The surface covered by the binder was a mostly helical patch of a DUF3800 domain-containing protein from the Rhizobium/Agrobacterium group, where aromatic and aliphatic side chains lay among histidines and charged residues. The binder, a minibinder of 91 residues, met this patch with three helices and their adjoining loops. All structures and changes in binding described here were predicted by a computational model, and none was observed experimentally.

Target sequence: MSNALVLLDESGDLGWQLNLPYRQGGSSRYFTVGAIVGINDNHRVPGKVVKALKKEFDWTSNNEKKWIGIGSGVRRSFAHRAVKMVKENPRVHLLVAVIDKQKVPKHIQGHFHLFYSWMASSLIGPTVRHLRQVSICPDELNAGLGYDVLIESILRKDLWFHMRSQTEVSRIIRSKPLEDGLAFCDYLAGTFQSHFEDGDSEAYNILKDHVYLHMPWS

Starting binder sequence: MEKELGEILDFLIKAAFEVFEDEKVFDELTKLLMKKPKSREEFLENWIKIAVFLIKAFEQSKDKKDKEKYEELKKKFGGSKIFKKLEKLKN

Computed backbone of the complex, before any changes:
């Protein structure tokens, strides 16, 4: 039996100012959770994509670059490198949930952290259900809000109750050795967020057929 | 047993996200999910508590949409041994 590491990140905001233009007092219309699953040693493979981008574009290693801060050429190269990576590494899975916030009922907007954590857990479960153990590195937003346990708790319920799996679920904190893998998750989430939010689809069109995408209410 | 409990829980939680306007349901769900169980037994007890809480919340609601979800729940799971046990526990 194998182990896995799951890295998570999100794109979009938790704001509900949907009557104003996005970035002009308004909130994002979409919220995206990106997840990578690396079975055994393969959890390090997505980080190598980010290292290759840093080398290709001559980045300094002292500055972390988020999706919003990288240009179209970098985004295109990321998408091509991500496709090559998943084709060469079948034990790495790219999973994305995109939530249209305009479809979210008003009564759960104050508890959206619970809803998107539920979506993230349902996204991960099928990929890890046959493993001995899975470790979850929670998304930056849930970790910052103090809700870092939610995905772990919900995933354990799904595995034990639905999948008859005794896969052990644990949580790890975001840390320096995971930085490049987490940057990959940021770029994965950003790829899909940019497509749905902004109509910026070049990276999305390159990558989409190699990512499992779930969209509630679509 | 656990599979059918999971199906009941998924129905209840999805229904809550869709129609239930009483935010206390989501406060309680968050509170219970933040607990780390010490054993498989405590894990099961916690999720049974959640199921009972949600069934009771839907049954007692005055909202038409919540009542419709409760009737749908009974139609789908009314023959279930686990559901009958949960119904007894809510009283």
């Amino acid at each position: 039996m194998s182990n896995a590491l799951v890295l998570l990140d999100e794109s979009g905001d938790l704001g509900w100012q949907l009557n104003l233009p996005y970035r002009q007092g308004g909130s994002s219309r979409y919220f995206t959770v990106g997840a990578i699953v690396g079975i055994n040693d393969n959890h390090r493979v997505p980080g190598k994509v980010v290292k290759a981008l840093k080398k290709e574009f001559d980045w300094t290693s002292n500055n972390e670059k988020k999706w919003i801060g990288i240009g179209s050429g970098v985004r295109r190269s990321f998408a091509h490198r991500a496709v090559k990576m998943v084709k060469e590494n079948p034990r790495v899975h790219l999973l994305v949930a995109v939530i249209d916030k305009q479809k979210v009922p008003k009564h759960i907007q104050g508890h959206f952290h619970l809803f998107y954590s539920w979506m993230a857990s349902s996204l991960i479960g099928p990929t890890v259900r046959h493993l001995r153990q899975v470790s979850i590195c929670p998304d930056e937003l849930n970790a910052g809000l103090g809700y870092d346990v939610l995905i772990e708790s919900i995933l354990r319920k799904d595995l034990w109750f639905h999948m008859r799996s005794q896969t052990e679920v644990s949580r790890i904190i975001r840390s320096k050795p995971l930085e490049d893998g987490l940057a990959f998750c940021d770029y994965l989430a950003g790829t899909f967020q940019s497509h749905f939010e902004d109509g910026d689809s070049e990276a999305y069109n390159i990558l989409k057929d190699h990512v499992y995408l779930h969209m509630p209410w679509s | 047993m656990e599979k059918e409990l999971g199906e009941i829980l998924d129905f209840l939680i999805k229904a809550a996200f869709e129609v239930f306007e009483d935010e206390k349901v989501f406060d309680e769900l968050t509170k219970l999910l933040m607990k780390k169980p010490k054993s498989r037994e405590e894990f099961l007890e916690n999720w049974i508590k959640i199921a009972v809480f949600l069934i009771k919340a839907f049954e007692q609601s005055k909202d038409k949409k919540d009542k419709e979800k409760y009737e749908e729940l009974k139609k789908k799971f009314g023959g279930s041994k686990i559901f009958k046990k949960l119904e007894k526990l809510k009283n």

Each variant was made from the running best, initially the starting design, and compared with it.

## E21D and P37A

Next to the running best, the variant with E21D and P37A was predicted to bind the target about equally well. Both changes lay in binder loops. The shorter aspartate kept the negative charge of E21 and still rested against target H107, while alanine gave up only a glancing contact between P37 and target R156. Binder W47 also gained a contact with target I154. Little of substance appeared to have been altered, and neither change was kept.

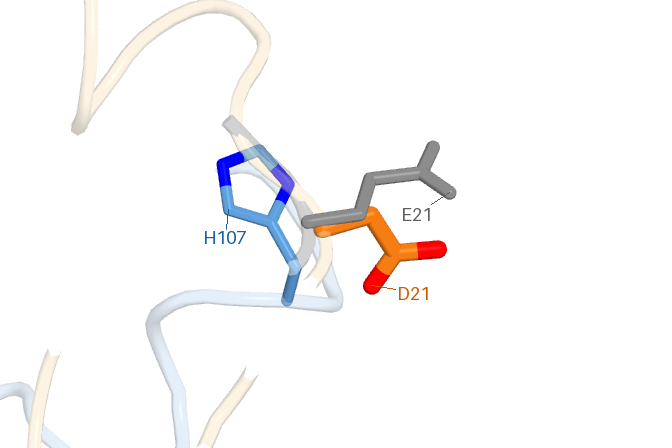
E21D beside target H107, with the old side chain in gray, the new one in orange and the target residue in blue. Here and below, any dashes link polar atoms that lie close in one sampled model; the text follows the consensus of the predictions, so the two can differ.

## G6D

In the model, G6D left the binder no better or worse at binding the target. In the first helix, G6 had made a backbone hydrogen bond to target H162. Aspartate instead formed a salt bridge with target K157 and lay against F161 and H162, but also approached the like charge of target D158. Binder R40 gained a hydrogen bond to the backbone of target W160, whereas binder L5 and L9 lost contact with F161 and binder D10 lost its hydrogen bond to H162. Gains and losses may have cancelled, and glycine was retained.

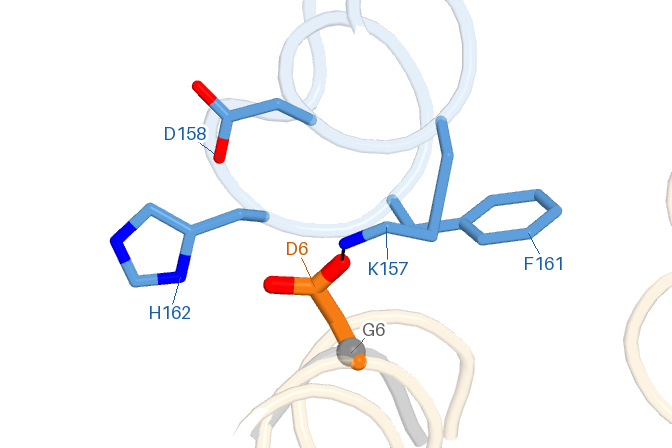
G6D with target K157, D158, F161 and H162.

## F26I

The expected effect of F26I on affinity was detrimental. From the second helix, the F26 ring had reached target H107, I108, H111 and L114, of which isoleucine touched only H111. A shorter, branched side chain probably could not span this site as a flat aromatic ring did, so F26 stayed.

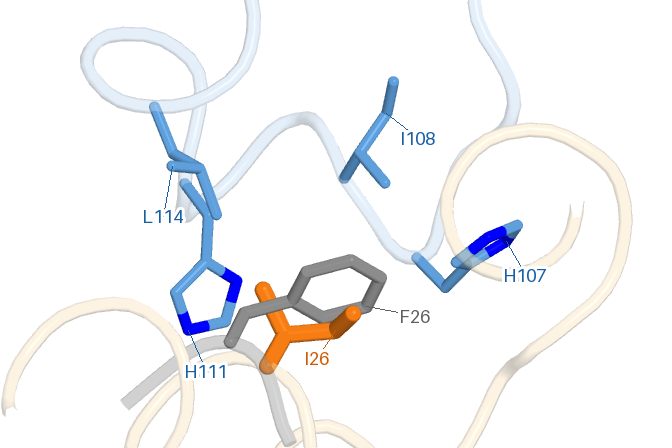
F26I with target H107, I108, H111 and L114.

## K3E and F26W

Together, K3E and F26W left the modelled hold on the target about as it was. Tryptophan preserved the contacts with target H107, I108, H111 and L114, consistent with a preference for an aromatic ring there. In the first helix, E3 kept the backbone hydrogen bond to target F161 and added contact with target R164. Binder E23 gained a hydrogen bond to H111, but binder L33 lost its contacts with target L150, S153 and I154. The two changes could not be assessed separately, and neither was carried forward.

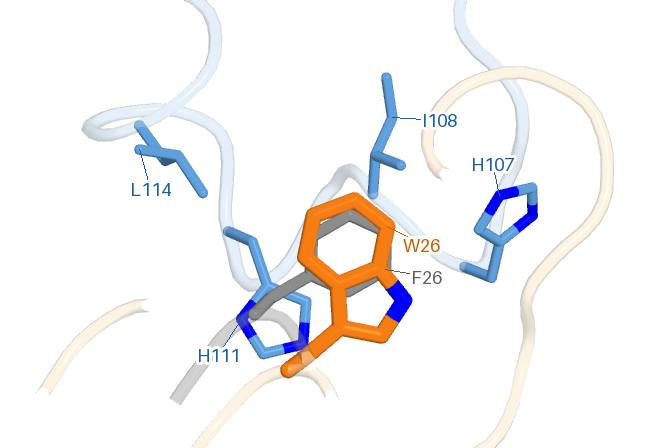
F26W with target H107, I108, H111 and L114.

## M34G

Compared with the running best, the M34G variant was predicted to bind worse. M34, in the second helix, had lain against target Y147, V149 and L150, whereas glycine only grazed the latter two. Loss of this hydrophobic cover was the likely cost, perhaps compounded by the low helix propensity of glycine. Methionine was retained.

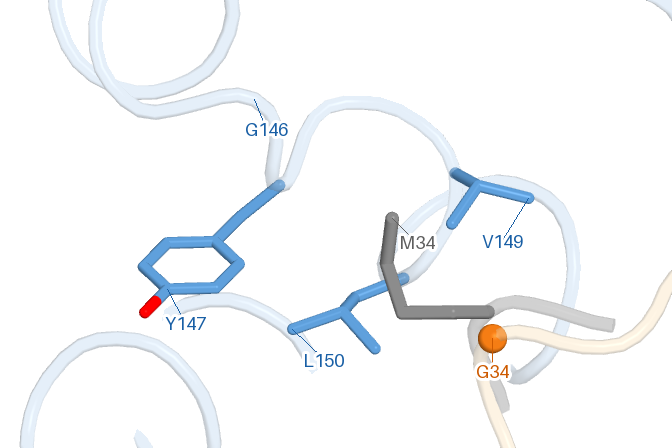
M34G with target G146, Y147, V149 and L150.

## F20L and L33V

In the model, F20L with L33V appeared to make the binder better at binding the target. In the loop after the first helix, F20 had only brushed target H107, while L20 made a backbone hydrogen bond to it. In the second helix, V33 preserved the contacts of leucine with target L150 and I154 and its backbone hydrogen bond to target S153. Binder W47 also came against I154.

The smaller side chains may have let the binder settle more closely, although neither change could be credited alone. This variant became the running best.

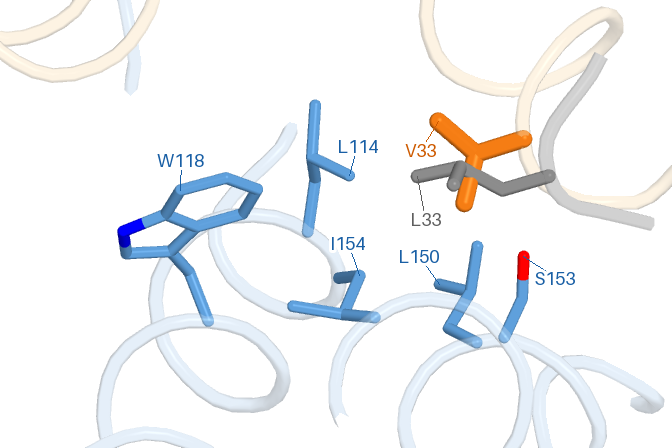
L33V with target L114, W118, L150, S153 and I154.

## F17V and F43Q

The computed effect of F17V with F43Q on affinity was strongly detrimental. In the first helix, F17 had fitted against target I108, L114, F115 and W118. Valine kept the backbone hydrogen bond to target H107 and reached target P105 and W217, but lost L114 and W118. In the third helix, Q43 retained target R156 and W160 but lost K157 and F161. Elsewhere, binder W47 gained contact with W118, and binder M34 parted from target Y147.

Both changes took a broad nonpolar ring away from aromatic neighbors, so either or both could have caused the decline. The pair was discarded.

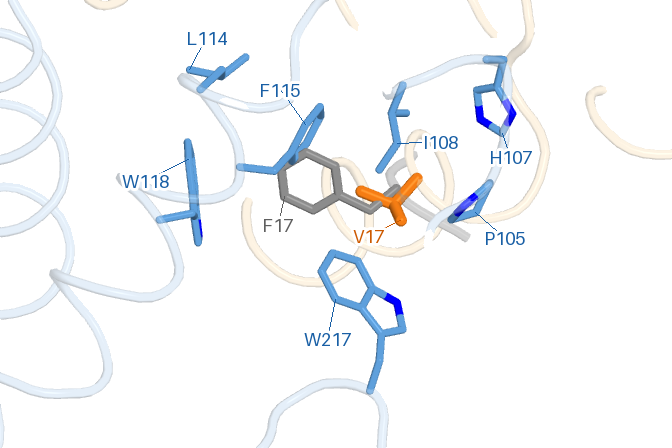
F17V with target P105, H107, I108, L114, F115, W118 and W217.

## L20M

L20M left the predicted grip on the target essentially unchanged. Methionine made the same hydrogen bond to target H107, which came from the loop backbone and so did not require leucine. Binder G6 regained its backbone hydrogen bond to target H162, while binder M34 lost target Y147 and V149. A nonpolar side chain of similar size seemed an adequate substitute, but L20 remained in the running best.

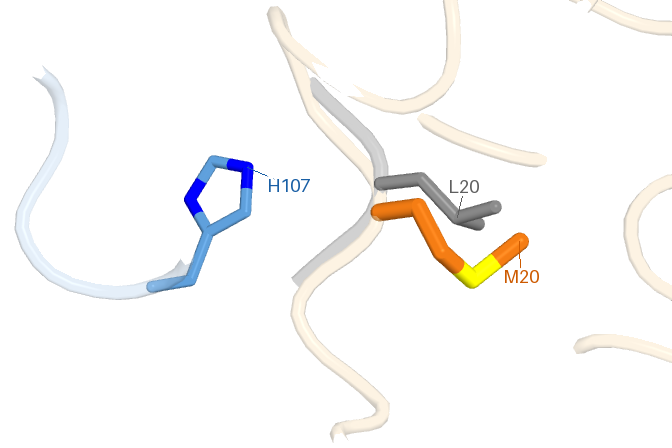
L20M beside target H107.

## L20G and L29F

Relative to the running best, the variant carrying L20G and L29F was predicted to bind far worse. G20 still made the backbone hydrogen bond to target H107, and F29, in the second helix, met target L114 as leucine had. These direct contacts did not explain the result.

Nearby, binder E23 and D27 lost their interactions with target H111, while binder F26 and T30 gained contact with target L114 and L150, respectively. A more flexible loop or a bulkier helix residue may have shifted the seating of the second helix. Neither change was adopted.

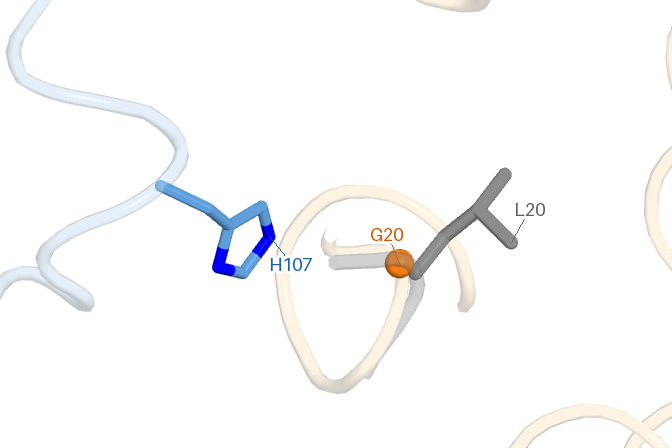
L20G beside target H107.

## W47H

In the model, W47H left the binder far worse at binding the target. The tryptophan had extended from the third helix to target I154, K157 and F161, and histidine no longer reached I154. Binder L9 also lost contact with K157, as did binder M34 with target Y147. The smaller, more polar ring probably filled this largely nonpolar site poorly and gave less support to its neighbors. W47 was retained.

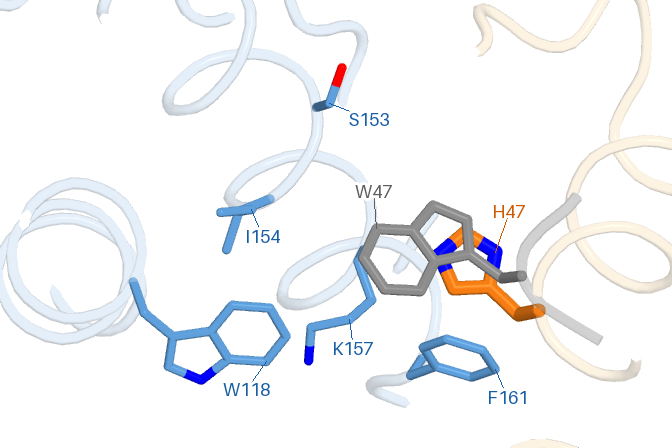
W47H with target W118, S153, I154, K157 and F161.

## L20N and T30A

For L20N with T30A, the expected effect on affinity was severely detrimental. N20 lost the backbone hydrogen bond to target H107 and scarcely reached that residue. In the second helix, T30 had made only marginal contact with target H111, L114, Y147 and L150, and alanine remained near just the leucines. Binder M34 again lost Y147. A polar residue may have unsettled the loop, although a contribution from T30A could not be excluded. Both changes were dropped.

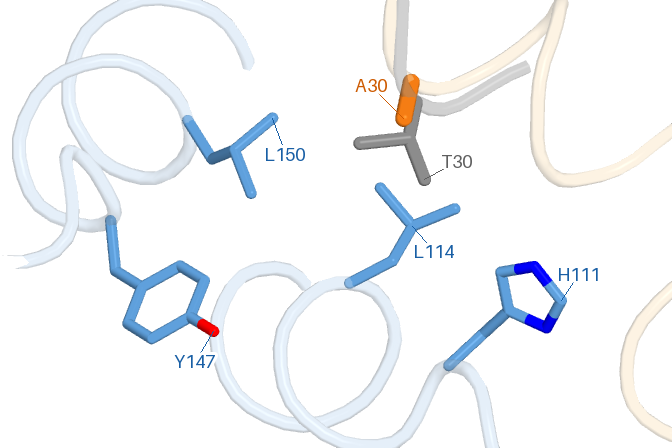
T30A with target H111, L114, Y147 and L150.

## D10H

D10H tightened the predicted hold on the target. In the first helix, D10 had formed a salt bridge with target K157, but at the price of lying near target D158. Histidine gave up both interactions and settled against target H162. Binder K14 gained contact with target W118 and binder F43 with target S153, while binder L5 and L9 lost target F161 and binder M34 lost target V149.

A salt bridge beside a like charge may have been worth less than a mostly neutral ring that could lie against the surface. D10H joined F20L and L33V in the running best.

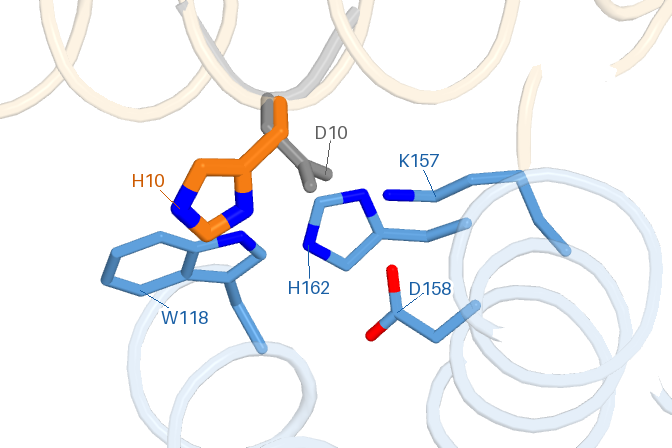
D10H with target W118, K157, D158 and H162.

## L44W

Set against the running best, the L44W variant was predicted to bind less well. Both side chains touched target F161 from the third helix, so the larger ring found no new partner, and the adjacent binder F43 lost its contact with target S153. The extra bulk may have disturbed that neighbor. Leucine was kept.

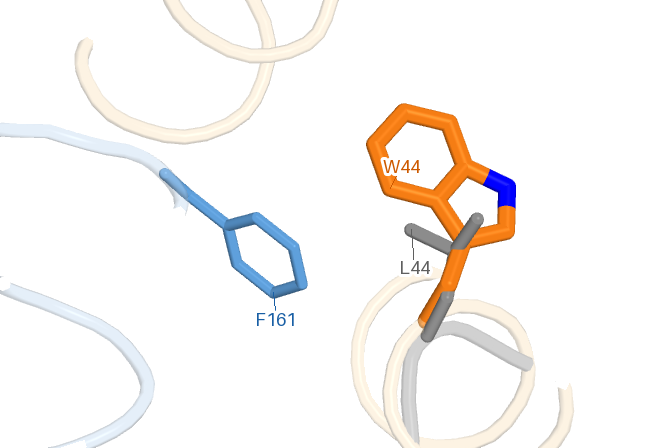
L44W beside target F161.

## K3H

In the model, K3H appeared to improve binding. Near the start of the first helix, K3 had lain against target R164, bringing positive charges together. Histidine kept that contact and formed hydrogen bonds to R164 and to the backbone of target H162.

Relief of repulsion probably helped. However, K3E had also removed the positive charge without a net gain, albeit alongside F26W, which suggested that the new hydrogen bonds mattered too. K3H was carried into the running best.

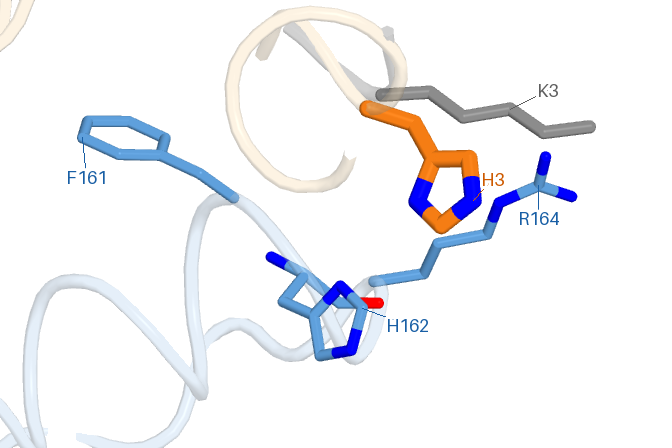
K3H with target F161, H162 and R164.

## L29F

For L29F alone, no appreciable effect on affinity was expected. Phenylalanine rested on target L114 just as leucine did, and was not adopted. This tolerance pointed to L20G as the likelier cause of the earlier large loss when the two were combined, although the binder had since changed at other positions.

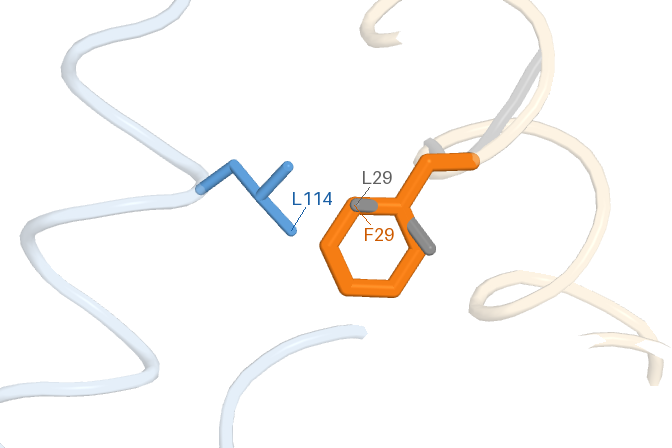
L29F beside target L114.

## L44Q

L44Q left the computed hold on the target much as it was. Glutamine maintained the contact with target F161 despite its polar end. Taken with L44W, this suggested that modest size mattered more than hydrophobicity at this third-helix position. The running best kept L44.

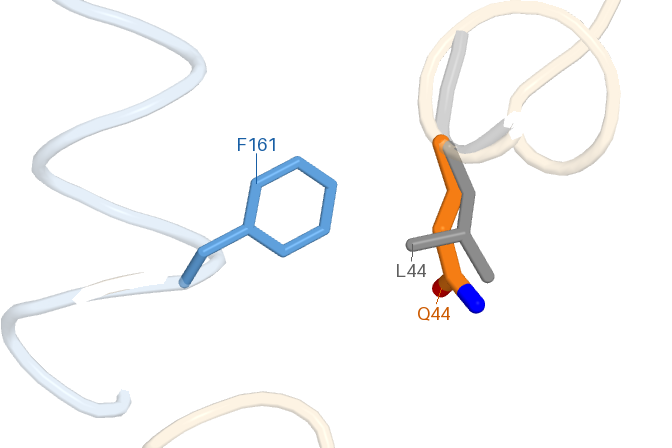
L44Q beside target F161.

## The final design and the preferences of the target

The best design overall carried K3H, D10H, F20L and L33V. It was predicted to bind far better than the starting design, and its interface was modelled with confidence.

Final binder sequence: MEHELGEILHFLIKAAFEVLEDEKVFDELTKLVMKKPKSREEFLENWIKIAVFLIKAFEQSKDKKDKEKYEELKKKFGGSKIFKKLEKLKN

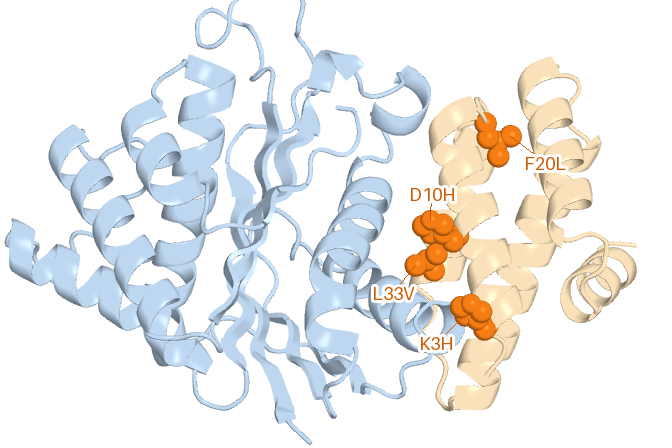
The whole final complex, with the target in pale blue, the binder in pale orange and the side chains that differ from the start as orange spheres.

The predictions favored a binder that laid large aromatic side chains across the nonpolar parts of the target helices. The clearest cases were tryptophan at binder position 47, against target I154, K157 and F161, and an aromatic ring at position 26, against target H107, I108 and H111. Binder F17 and F43 also appeared to carry the interface, although they were only changed together. Near target L150, methionine was favored over glycine at position 34, while valine sufficed at position 33.

Along the first helix, the predictions favored histidine at positions 3 and 10, near target R164 and H162, over the original residues that each faced a like charge. Loop position 20 appeared best served by a medium-sized nonpolar residue such as leucine or methionine. Position 29 accepted leucine or phenylalanine, and position 44 leucine or glutamine. The predictions argued against shrinking the central aromatic residues, removing the side chain at position 34, placing a bulky ring at position 44 and, on the evidence of paired changes, putting glycine or asparagine at position 20.